Reading a Nanobody Interface, Swap by Swap

This site asks a binder to satisfy charged, greasy and backbone groups at once, across a surface of helices, strands and loops. The target is a ketosteroid isomerase-like protein from Actinoplanes, and the binder is a nanobody. Every structure and every verdict on binding here is computed rather than measured.

Target sequence: MERDLPDVIAEITAAFEAYERALVADDVEGILAFFAPAAVRFGIADQQIGIEEQARWRRAQGGLPPGRRLKDTIIQGYGESVAVVTTLFGYPGSDVLGRQSQTWVRLPEGWRIVTAHVSEPARQPT

Starting nanobody: QVQLAETGGGLVQPGGARTLSCAASESVSSFMYIGWYRQAPGKPRELVAEIFRDGTTYYGDSLKGRFTISRDNAANTVNLQMNNLAPEDTALYYCNAVRFPNGRQYDYWGQGTQVTVSS

Here is the predicted structure of the unmutated complex.
Amino acid sequence: MERDLPDVIAEITAAFEAYERALVADDVEGILAFFAPAAVRFGIADQQIGIEEQARWRRAQGGLPPGRRLKDTIIQGYGESVAVVTTLFGYPGSDVLGRQSQTWVRLPEGWRIVTAHVSEPARQPT
Amino acid sequence: QVQLAETGGGLVQPGGARTLSCAASESVSSFMYIGWYRQAPGKPRELVAEIFRDGTTYYGDSLKGRFTISRDNAANTVNLQMNNLAPEDTALYYCNAVRFPNGRQYDYWGQGTQVTVSS
Repeated sequence: MERDLPDVIAEITAAFEAYERALVADDVEGILAFFAPAAVRFGIADQQIGIEEQARWRRAQGGLPPGRRLKDTIIQGYGESVAVVTTLFGYPGSDVLGRQSQTWVRLPEGWRIVTAHVSEPARQPT
Repeated sequence: QVQLAETGGGLVQPGGARTLSCAASESVSSFMYIGWYRQAPGKPRELVAEIFRDGTTYYGDSLKGRFTISRDNAANTVNLQMNNLAPEDTALYYCNAVRFPNGRQYDYWGQGTQVTVSS
């Protein structure tokens, strides 16, 4: 299995950039378009099995706080049809960094997220 | 090797306007996004505005309506038009850009340009 094929890295980089843009803009339908129909997402305090559950959840949510920054993003390719994106993310005024991982698969309609996981470390008491 | 250079800072009267410019040593369209952050003394750095590769813009919550970001591909700059400036807009303004060459994140920052709104 070939790793980090240049065409796979370029395609996933473009897809991930578009996903992040939709996420920051609170473009709910644009976000959903990046997920496969059966995709499973584990959020910090929530989970969705399949795109219909995710659609209901995202339509009920507000947008992200401003100033989301990614840190140490890594995009890895495995053959021609699978890629993994991992990143840290943070917001101004907090030292707490969240963690995000996504598995992308090339489907006939294009690259799609099939699994996503978001977590954060435990907070210190105030 | 990417270099970002800010210009346009200085002293401004309250209610005034100013345009900041960020010149890049590489194409401004080569970044996932490029934009502006600011930091006042003793405060965390905050997002002012950013423009994505496709031209989509995003603004910090407190800055809507007064600031406009634009990209000039011919001049290879990203500009921040600031209107109706107030003393709370006094800060060091930084140009920032992000991209993922070879699947790894690279963040670039300028040295910053000072905007001071007199009280």

Residues are numbered sequentially along each chain, not by an antibody scheme. Swaps are always in the binder, and each variant is built on, and compared with, the best design so far.

1. What does F52T+D54T do, given that both CDR2 residues lie against target R21 and D54 forms a salt bridge with it? The variant ranks far worse, and no reliable complex emerges. Threonine offers neither a broad ring nor a negative charge to the arginine, though either loss could be responsible.

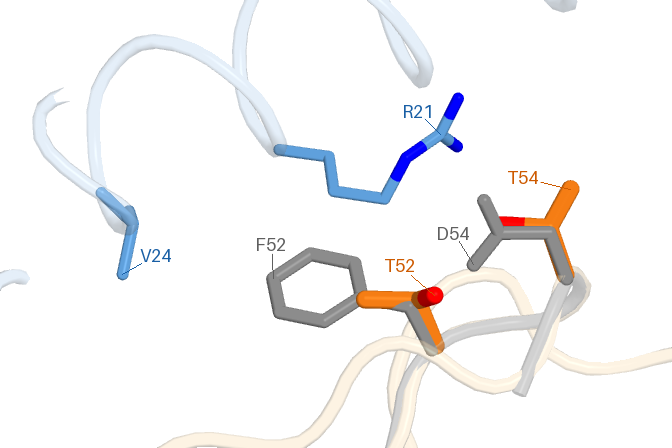
F52T+D54T overlaid on the earlier pose near target R21 and V24, with old side chains gray, new ones orange and target residues blue. Here and below, any dashes link polar atoms that lie close in one sampled model; a bond that most other predictions lack is treated as absent in the text.

2. Binder E50 only grazes target V24, while F100 in CDR3 nestles among target T13, F16, E17, T73 and I75. How does E50Q+F100Q fare? Computed binding drops sharply, leaving the placement uncertain. Polar glutamine probably replaces the ring poorly, but E50Q may contribute too.

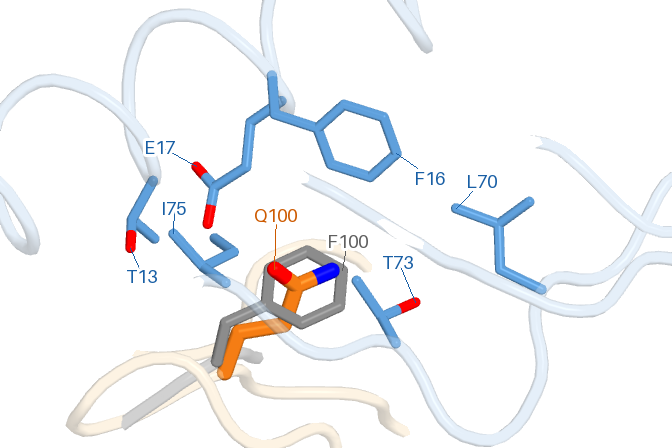
F100Q among target T13, F16, E17, T73 and I75.

3. N96 in CDR3 hydrogen-bonds to target R69. What follows from N96S? It ranks better and is carried forward. Serine keeps the hydrogen bond; the smaller side chain may fit more easily, though the contacts alone do not explain the gain.

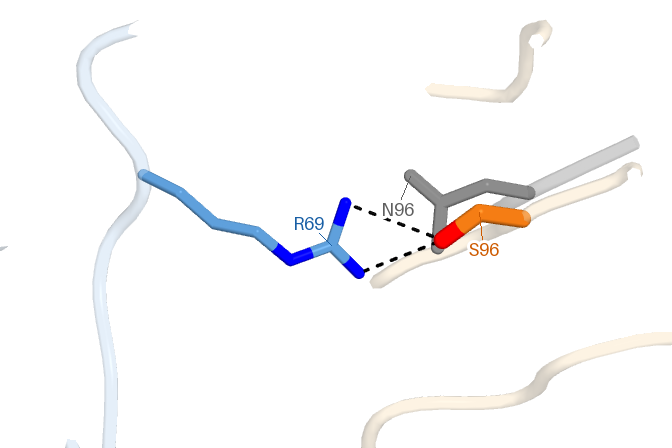
N96S beside target R69.

4. V98 in CDR3 hardly reaches target R69. What is the effect of V98Y? It is predicted to be very harmful. The tyrosine rests against target R69 and L70, but binder P44 loses target G93 and binder Q105 loses its packing on target D72. Accommodating the ring may disturb the fit elsewhere.

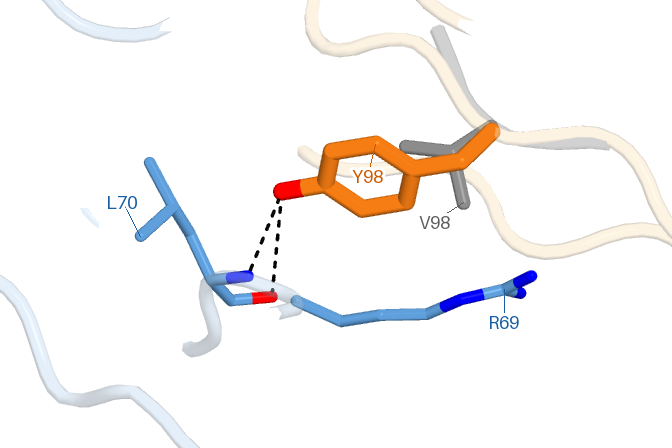
V98Y near target R69 and L70, with the old binder overlaid on the new pose.

5. Neighboring A97 also just brushes target R69. Where does A97V rank? Far below the best design so far. Valine gets no better hold on R69. Binder Y33 and Y58 gain packing on target R69 and P66, respectively, but F52 loses target V24 and F100 loses target F16 and E17. The added bulk may reposition the loop.

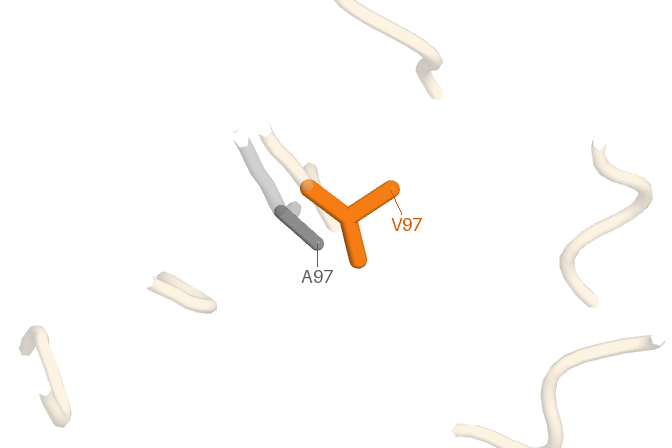
A97V, with no target residue close enough to be drawn.

6. G103 in CDR3 makes a backbone-to-backbone hydrogen bond with target I75. What happens with G103K? Predicted binding falls steeply, and the complex cannot be placed with confidence. Lysine could make the same backbone bond, so the trouble is probably its bulk or the loss of glycine's flexibility.

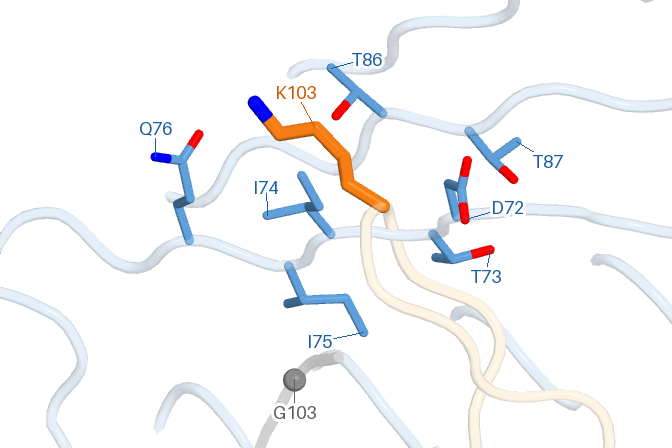
G103K overlaid on the earlier pose near target T73, I74, I75 and Q76.

7. Y33 in CDR1 lightly touches target R69 and L70, and Y58 in CDR2 skims target V24 and P65 through G67. What comes of Y33R+Y58F? Computed binding goes up, and both swaps stay. R33 forms a salt bridge with target E20 and a hydrogen bond to the backbone of target R68, while F58 settles against target R21, V24 and A25. Charge pairing and nonpolar packing are both plausible reasons, and the credit cannot be divided.

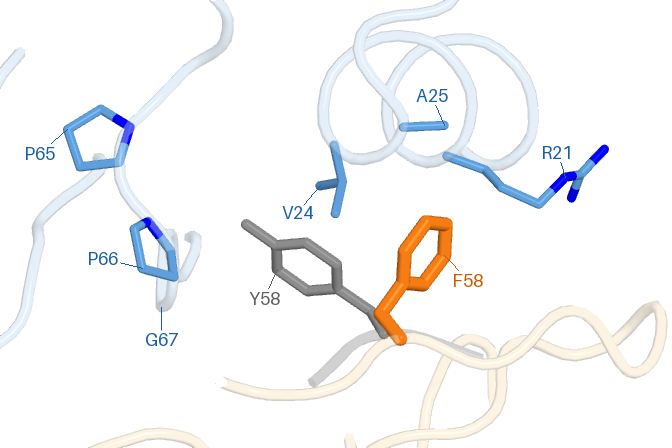
Y58F near target R21, V24, A25 and P65 through G67.

8. M32 in CDR1 lies along target E17 and E20. How does M32F compare? It ranks much worse, with no dependable binding arrangement. A rigid ring may not fit against the helix where flexible methionine does.

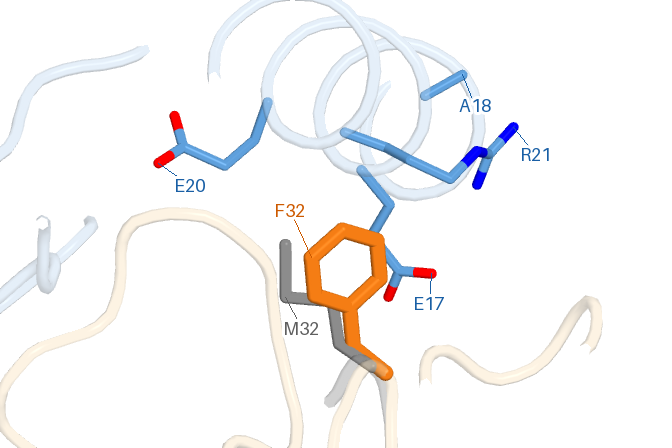
M32F overlaid on the earlier pose near target E17, E20 and R21.

9. Binder D54 pairs with target R21, and G103 bonds to the backbone of target I75. What does D54I+G103Y do? The pair is predicted to be severely harmful, and the pose becomes uncertain. Isoleucine cannot form the salt bridge and tyrosine may crowd the strand; either could suffice.

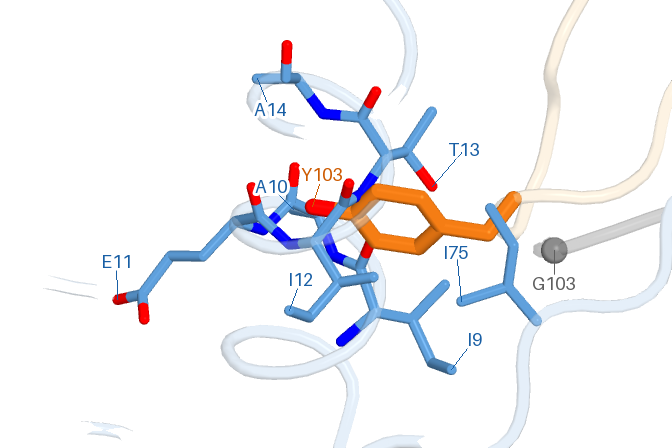
G103Y overlaid on the earlier pose near target I9, T13 and I75.

10. Binder M32 contacts target E17 and E20, while Q105 in CDR3 lies along target L70 through T73, hydrogen-bonding to backbone there and to the T73 side chain. What about M32K+Q105A? Computed binding goes far down, with no trustworthy complex. Alanine cannot make glutamine's side-chain hydrogen bonds, and any attraction between lysine and the glutamates evidently fails to compensate. Neither swap is isolated.

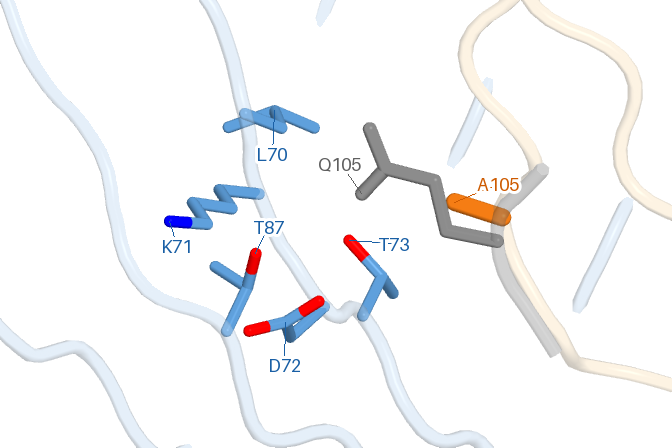
Q105A overlaid on the earlier pose near target L70 through T73.

11. Binder V98 still scarcely touches target R69. How does V98Y fare with R33 and F58 present? It ranks better and is kept. Tyrosine again covers target R69 and L70, but now binder F52 gains packing on target E20, and F100 on target I75. Only Y33R+Y58F distinguishes this background from that of variant 4, so perhaps replacing Y33, which also bordered R69 and L70, makes room for the ring.

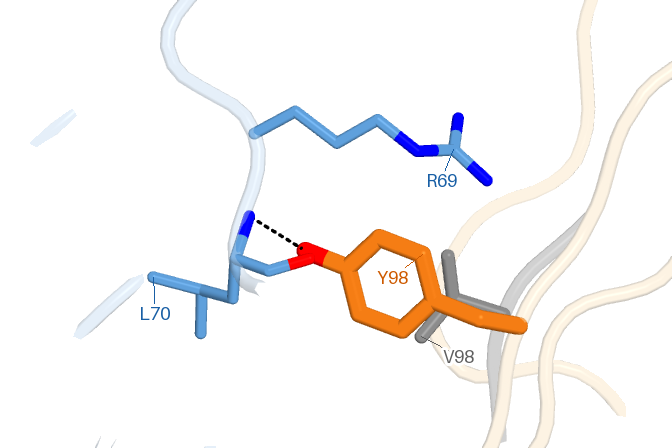
V98Y beside target R69 and L70.

12. With binder M32 against target E17 and E20, and Q105 bonded along target L70 through T73, what does M32H+Q105S bring? A far worse ranking and no convincing pose. Serine is polar but probably too short to stand in for glutamine, and histidine may fit the helix poorly. Their separate effects are unknown.

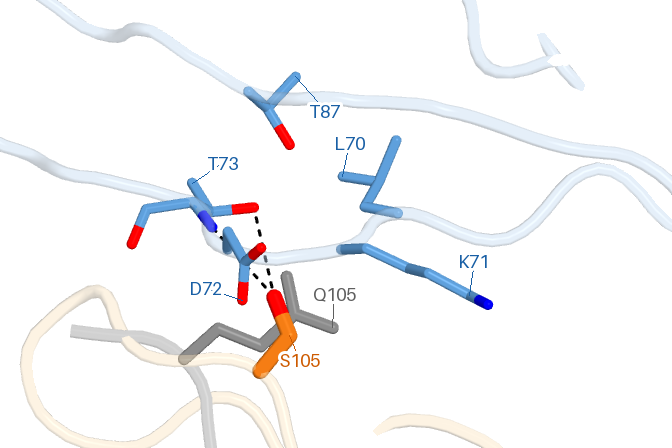
Q105S near target L70 through T73.

13. Binder G103 retains its backbone bond to target I75. What does G103Y do alone? Predicted binding plunges, and the binder has no assured placement. This swap is thus damaging without D54I, plausibly through crowding, so variant 9 reveals little about position 54.

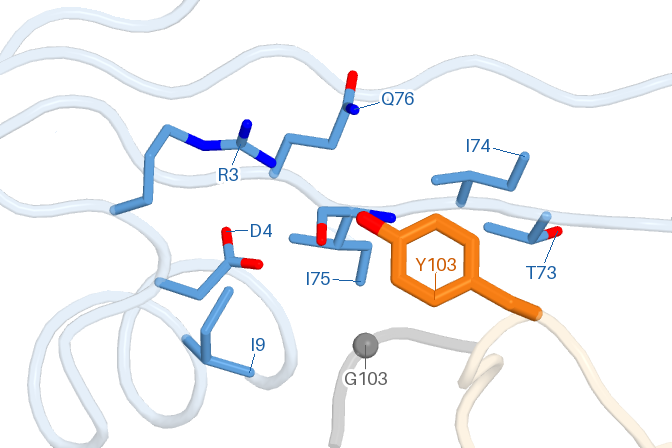
G103Y overlaid on the earlier pose near target I9, I74, I75 and Q76.

14. Binder F100 spans target T13, F16 and E17 on the helix and T73 and I75 opposite. What is the result of F100G? It ranks far worse. Glycine holds no lasting contact and the binder shifts: Y37 meets target P92 and Y98 hydrogen-bonds to target T73, while P44, F52 and D61 lose target G93, V24 and P66, respectively. The ring appears to anchor the pose.

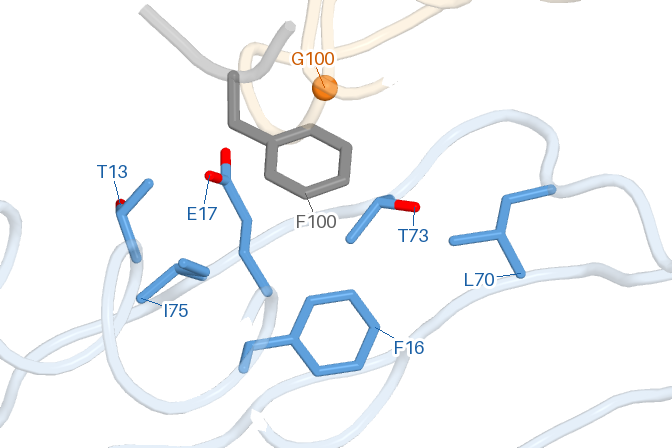
F100G among target T13, F16, E17, T73 and I75.

15. How does the backbone pairing of binder G103 with target I75 respond to G103M? The swap is predicted to be very harmful, yielding no credible complex. Charged, aromatic and flexible nonpolar replacements all fare badly, which suggests a need for glycine's size or backbone freedom.

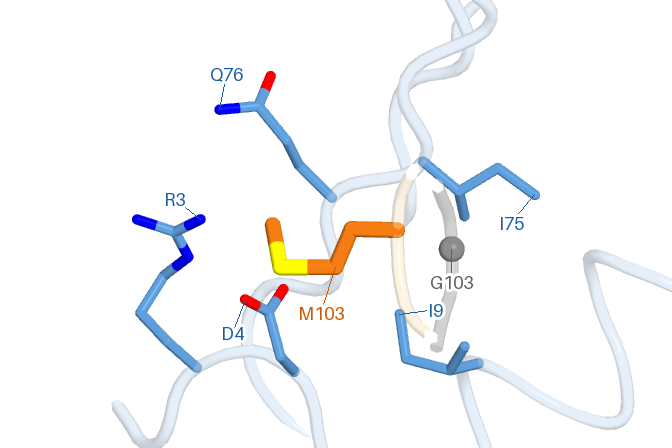
G103M overlaid on the earlier pose near target I9, I75 and Q76.

16. R53 in CDR2 forms a salt bridge with target E17. What does R53Q change? Computed binding goes down markedly. A backbone hydrogen bond to E17 replaces the bridge, while binder F52 loses target V24 and F100 loses E17. The charge pair likely steadies the neighboring packing.

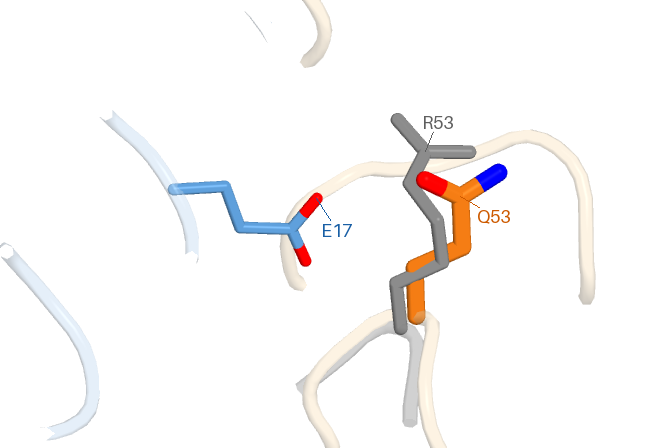
R53Q beside target E17.

The best design overall is variant 11, carrying Y33R+Y58F+N96S+V98Y. It ranks far better than the start, and its predicted interface is confident.

Final nanobody: QVQLAETGGGLVQPGGARTLSCAASESVSSFMRIGWYRQAPGKPRELVAEIFRDGTTFYGDSLKGRFTISRDNAANTVNLQMNNLAPEDTALYYCSAYRFPNGRQYDYWGQGTQVTVSS

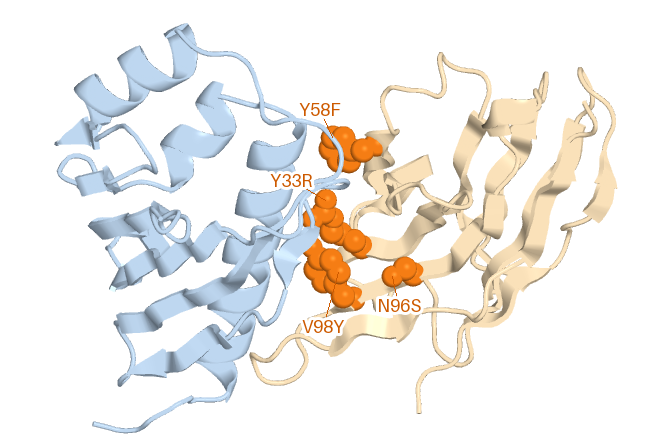
The final complex, with the target pale blue, the binder pale orange and side chains that differ from the start as orange spheres.

Along the target's helix, the predictions favor complementary charges: binder R53 for E17 and, on evidence from paired swaps, R33 for E20 and D54 for R21. Binder M32, F52 and F58 supply nonpolar packing beside them, and the F100 ring bridges helix and strand.

Along the target's strands, the predictions favor glycine at binder 103 against I75 and a long polar glutamine at 105, although 105 is never changed alone. Target R69 is surrounded by binder Y37, S96, D107 and W109, with tyrosine at 98 favored only once R33 and F58 are present.

The predictions argue against added bulk at binder 97 or 103, a phenylalanine at 32, removing the ring at 100 and neutralizing R53. They also caution that a new contact can cost others, so each swap needs judging in the design that will carry it.